# Reshaping a minibinder for a Streptomyces PAS domain protein

Our target was a PAS domain-containing protein from Streptomyces: MTADIDVTAFFDATPSPYLVLDADLVIRYVNAAYLTATGRTRKDLVGRHFFDALPQNPGALDDAQRSPKASLLRVLDTGEADTLVLQRYDISAPDQPGAFEERWWSNIHTPLPGPDGAVQWIVQRAEDVTAFVQARRARELASELTEREEGMASELYVRAREVYRLNEELRQAHARERRSPSPCRQPCSPRLTWTGTATPSPCATCRRPHH

The starting design was a 94-residue minibinder: MTNLEKAKEIAREIIDNFSTEQAIALFVKVDSPHYGIADKENAVKSAREMLARMNGLEEEDIEEIMELIESLSLDEIKELFESAMEMAKEKIAQ

The site included the target's N-terminal loop, a helix bearing Val7, Phe10 and Phe11, and strands carrying Tyr18, Leu112 and Val123. The binder laid its second helix across this largely nonpolar surface. All structures and binding effects were computed, not measured.

## 1. E21L and S32Q

With E21L and S32Q, the binder was predicted to bind less avidly. Leu21 only grazed target Val7, where glutamate had packed. Gln32 met target Thr14, but Ser32's backbone hydrogen bond to target Tyr18 disappeared. Either loss could have mattered, and the starting sequence remained the working design.

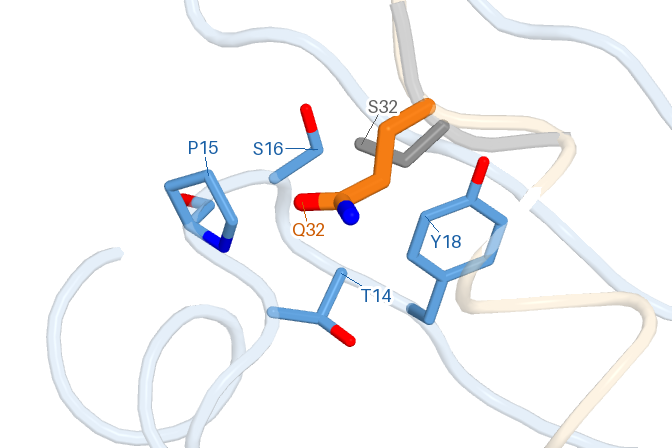
S32Q, with the old side chain gray, the new one orange, and target Thr14, Pro15, Ser16 and Tyr18 blue. Throughout, dashed lines are the polar contacts of just the one model drawn; only those that persist from model to model count as bonds in the text.

## 2. V28R and L57F

With the working design as the baseline, V28R and L57F sharply lowered predicted affinity. Val28 had nestled against target Phe11, Tyr18 and Val123, and Leu57 against target Met1 and Ala3. No reliable complex emerged, plausibly because a long, charged arginine suited that nonpolar pocket poorly.

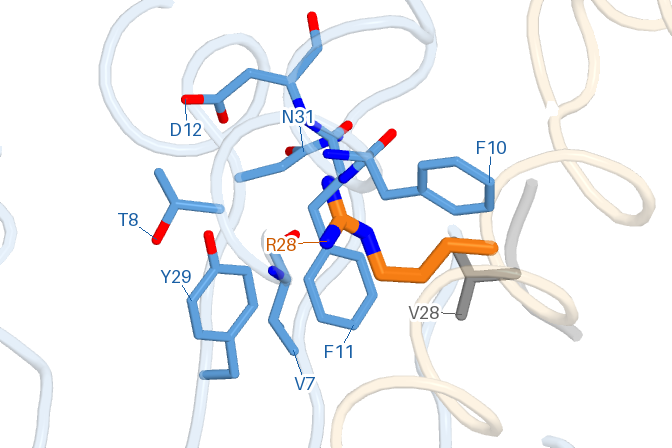
V28R laid onto the earlier pose, near target Val7, Phe10 and Phe11.

## 3. F18Q and K78F

F18Q and K78F were predicted to make a far poorer binder. Phe18, in a binder loop, had rested on target Asp4 and Ile5, whereas Lys78 had no lasting contact. The variant could not be placed confidently, so lost aromatic packing was only a possible cause.

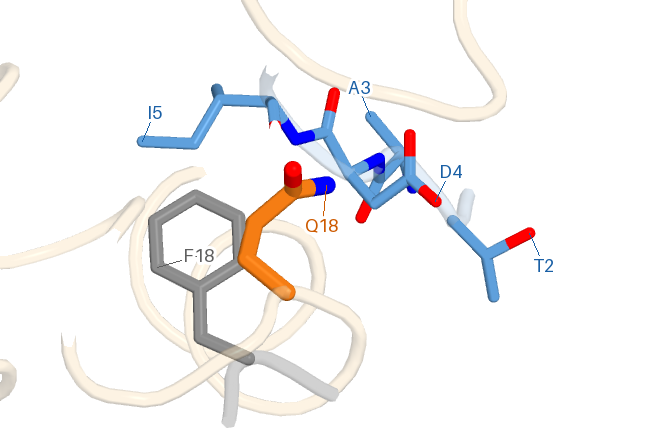
F18Q laid onto the earlier pose, near target Asp4 and Ile5.

## 4. Y35H and I92T

The Y35H and I92T variant seemed, as modelled, to bind more strongly than the working design. In the binder's fifth helix, Ile92 had leaned on target Leu112; threonine, which carries a hydroxyl, instead hydrogen-bonded to the backbone of target Pro113. That bond may have helped, although Y35H, without steady contact before or after, could have acted indirectly. Both changes were carried forward.

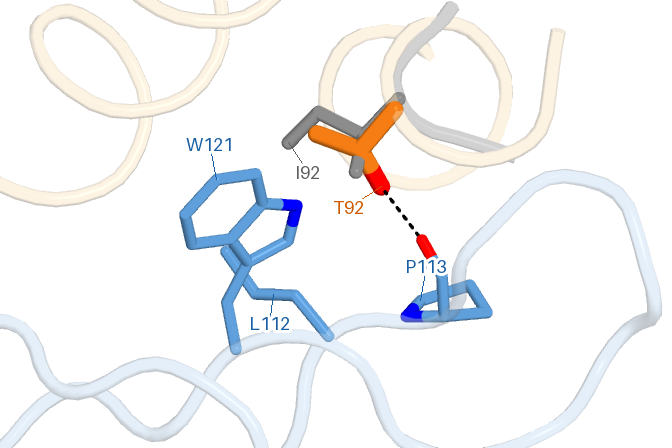
I92T beside target Leu112, Pro113 and Trp121.

## 5. K29R and G56L

With K29R and G56L, the binder was expected to bind much as before. Arg29 kept lysine's contacts with target Phe10 and Ala13, and Leu56 reached target Ala3. But the binder shifted, losing hydrogen bonds to target Met1, Asp4 and Ile5. Gains and losses perhaps cancelled, and neither change was kept.

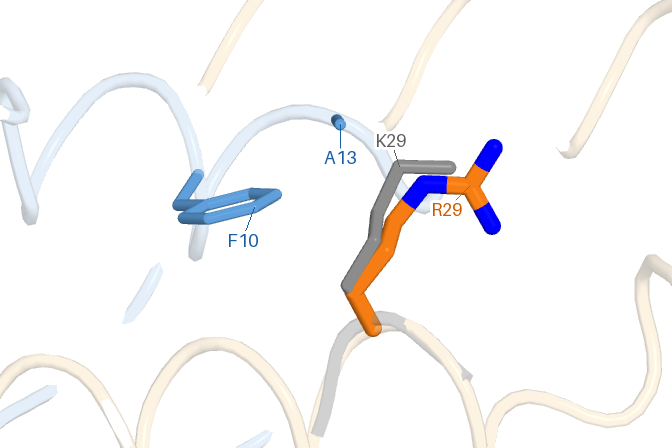
K29R near target Phe10 and Ala13, with the old binder laid onto the new pose.

## 6. I14Y and V28W

Relative to the working design, I14Y and V28W greatly reduced computed affinity. Ile14 had only brushed target Met1 and Ala3, while Val28 had occupied the pocket beside target Phe11. No dependable pose was found. Tryptophan was probably too bulky, though the tyrosine may also have hurt.

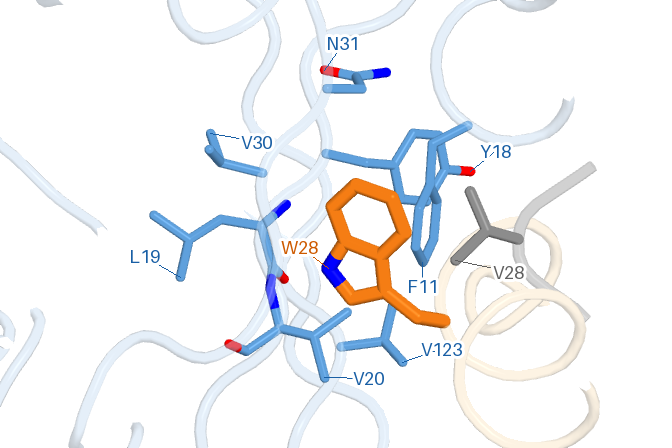
V28W laid onto the earlier pose, among target Phe11, Tyr18, Val20 and Val123.

## 7. V28M and T92L

V28M and T92L left the design a much poorer binder in the prediction. Met28 kept valine's partners and added target Val20, while Leu92 traded the hydrogen bond to target Pro113 for nonpolar packing. Binder Gln22 also lost its bond to target Asp4. Crowding or missing hydrogen bonds may have outweighed the extra packing.

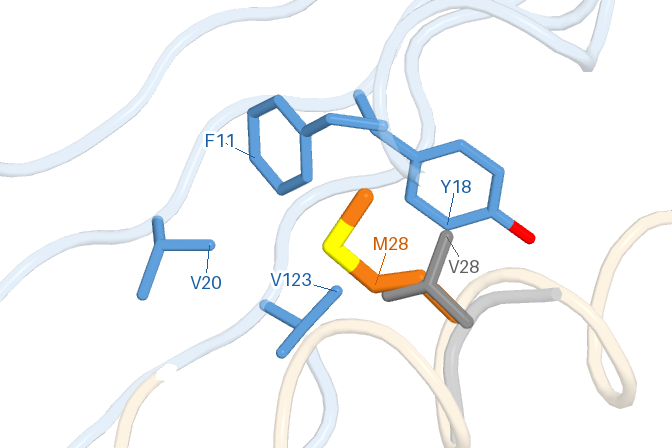
V28M among target Phe11, Tyr18, Val20 and Val123, with the old binder superimposed on the new pose.

## 8. K29R and N55F

It seemed from the model that the K29R and N55F variant bound less strongly. Asn55 had paired backbone to backbone with target Asp4; Phe55 merely skimmed target Ile5. Arg29 held target Phe10 but lost Ala13, and the binder moved. Since arginine had appeared in a neutral variant, suspicion fell more on N55F.

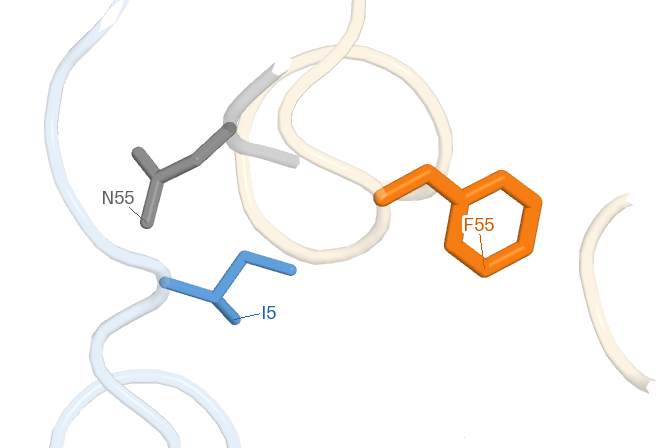
N55F near target Ile5, with the old binder laid onto the new pose.

## 9. A25F and D31L

With A25F and D31L, the binder was predicted to bind far less avidly. Little Ala25 had fitted against target Val7, Phe10 and Phe11, and Asp31 had hydrogen-bonded to target Tyr18. Phenylalanine may have lacked room, and leucine's side chain could offer no hydrogen bond, but no trustworthy structure emerged to check either explanation.

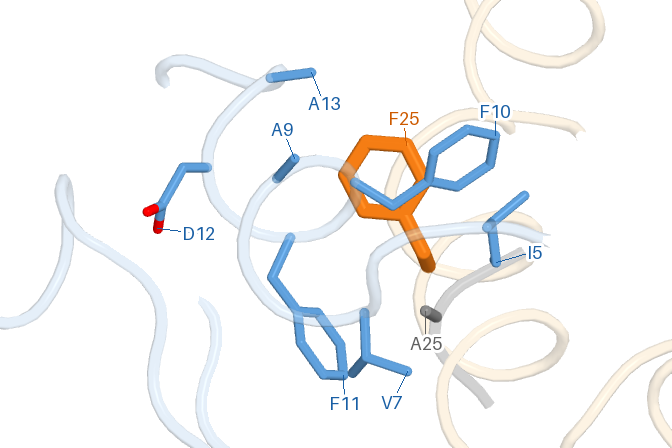
A25F laid onto the earlier pose, near target Val7, Phe10 and Phe11.

## 10. F27L and D31N

Against the working design, F27L and D31N cut predicted affinity steeply. Phe27 had spanned target Thr110, Leu112 and Val123. Leucine offered less surface, and asparagine removed the charge facing target Tyr18. Either might explain why such conservative changes left no convincing complex.

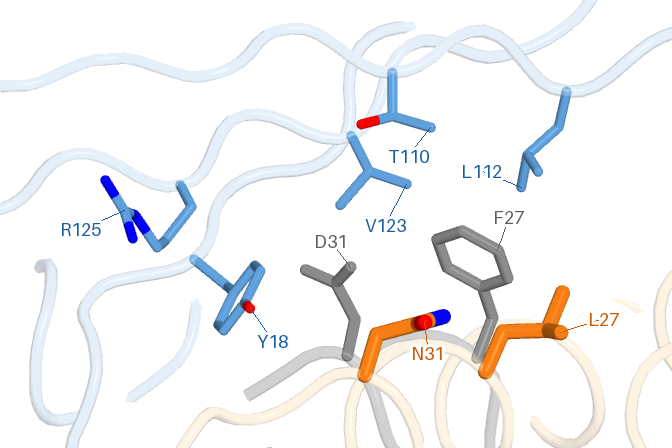
F27L and D31N with target Tyr18, Thr110, Leu112, Val123 and Arg125.

## 11. M50Y and R53F

M50Y and R53F were predicted to yield a poorer binder. Both third-helix positions still touched target Phe10, and Phe53 added packing against target Ala9 and a backbone hydrogen bond to target Asp6. The pose shifted, but the contacts did not explain the decline.

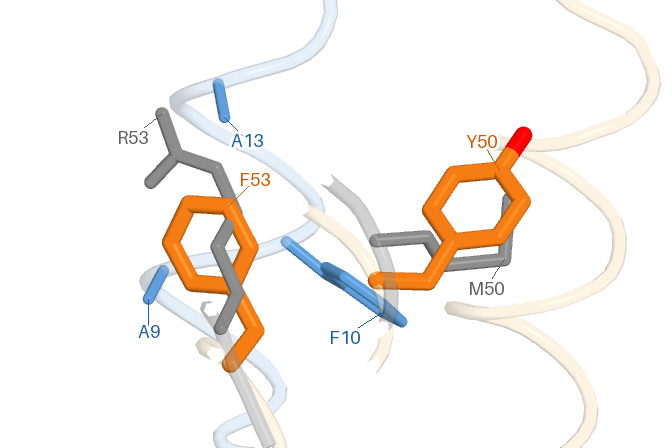
M50Y and R53F beside target Ala9, Phe10 and Ala13.

## 12. Q22L and K29H

The Q22L and K29H variant appeared, by computation, to bind far less strongly. Gln22 had hydrogen-bonded to target Asp4 and the backbone of Ile5, something leucine's side chain could not do. Histidine might also have disturbed Lys29's packing against target Phe10 and Ala13. The variant's placement remained uncertain.

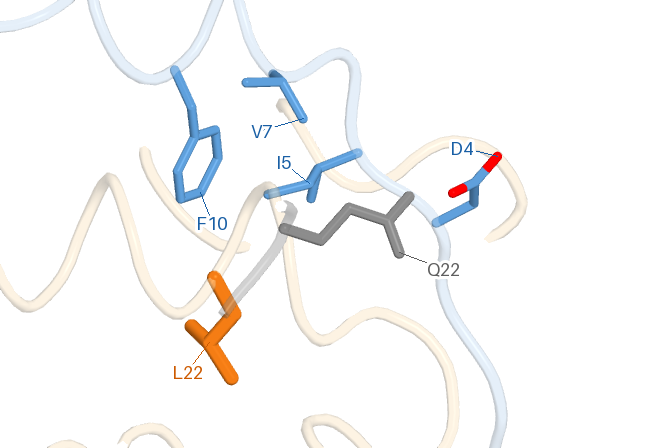
Q22L laid onto the earlier pose, near target Asp4, Ile5, Val7 and Phe10.

## 13. L26F and K29L

With L26F and K29L, the binder was expected to bind more avidly. Leu29 covered target Phe10 and Ala13 as lysine had, perhaps benefiting from bringing no charge to that nonpolar patch. Phe26 still only brushed target Phe10, and now Ile5 too. Their contributions could not be separated, and both joined the working design.

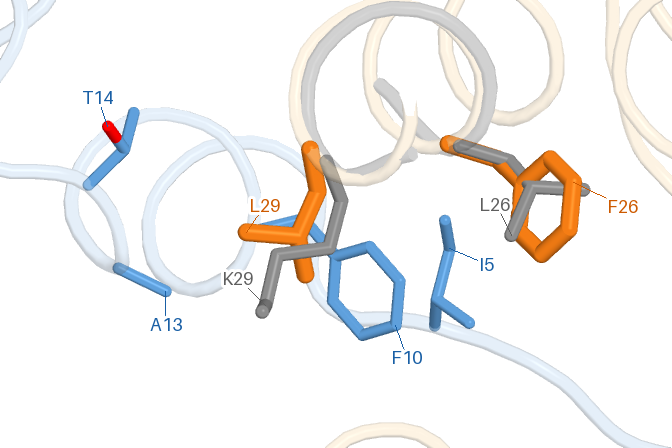
L26F and K29L near target Ile5, Phe10 and Ala13, with the old binder laid onto the new pose.

## 14. H34Y and E49Q

H34Y and E49Q kept computed affinity near the working design's baseline. His34 had faintly touched target Arg171, and neither new residue engaged the target steadily. Some packing elsewhere slipped without evident cost. The working design stayed as it was.

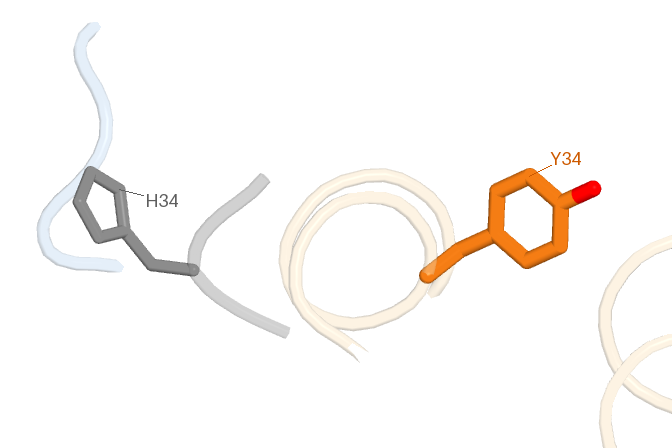
H34Y, with the old binder laid onto the new pose and no target residue close enough to draw.

## 15. P33M and H34Y

Against the working design, P33M and H34Y were predicted to give a better binder. Pro33's contact with target Arg125 vanished, and neither replacement found a steady partner. However, binder His35 now met target Ile108, and binder Lys89 met target Pro113. Since H34Y had appeared in a neutral pair, replacing proline may have relaxed the second helix. Both changes were kept.

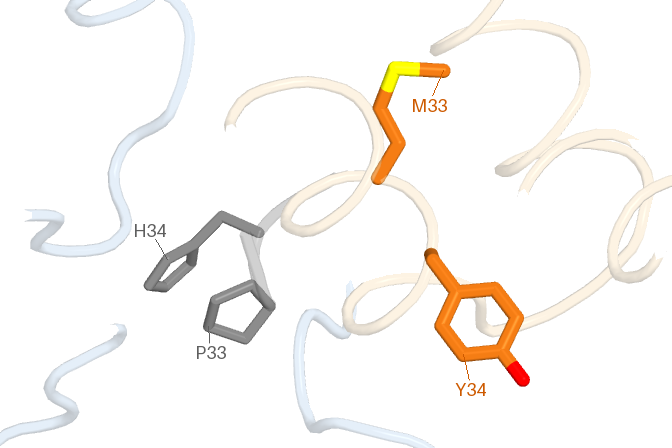
P33M and H34Y, with the old binder laid onto the new pose and no target residue close enough to draw.

## 16. R53Q and D61L

The modelled R53Q and D61L variant seemed to bind about as strongly as the working design. Gln53 retained target Phe10 but released Ala13, while Leu61 touched target Met1 as aspartate had. Apparently neither charge was essential. The changes were not adopted.

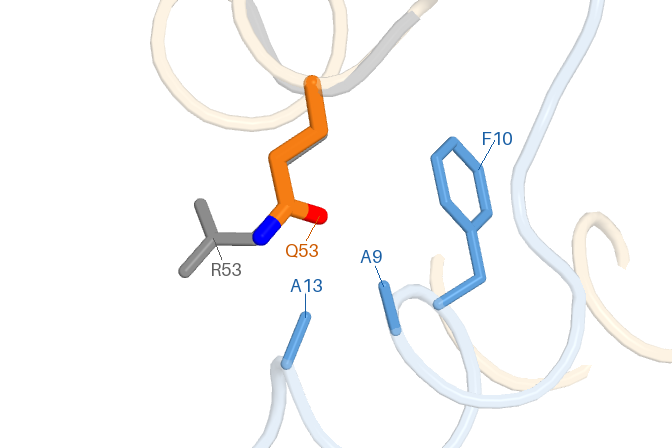
R53Q beside target Ala9, Phe10 and Ala13.

## What the predictions favored

The best design, variant 15, carried L26F, K29L, P33M, H34Y, Y35H and I92T, and its predicted binding far exceeded the start's: MTNLEKAKEIAREIIDNFSTEQAIAFFVLVDSMYHGIADKENAVKSAREMLARMNGLEEEDIEEIMELIESLSLDEIKELFESAMEMAKEKTAQ

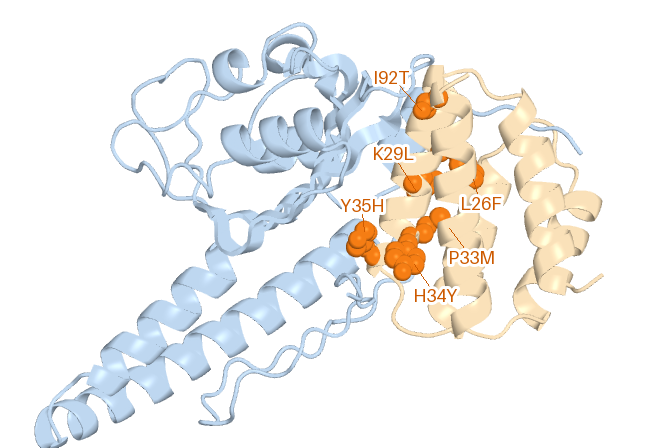
The final complex, with the target pale blue, the binder pale orange and the changed side chains as orange spheres.

So what did this target want? The predictions favored a closely fitted nonpolar face on the binder's second helix: small Ala25, compact Val28 and aromatic Phe27, flanked by Ile24 and Leu29. Around it they favored hydrogen bonds, from binder Gln22 and Asn55 to the target's N-terminal loop, from Asp31 and Ser32 to target Tyr18, and from Thr92 to the backbone of target Pro113. Binder His35 settled against the target's strands in the design without Pro33.

Because changes came in pairs, lessons about single positions remained inferences. Still, the predictions argued against enlarging binder positions 25 or 28, and against trading those hydrogen bonds for extra nonpolar bulk.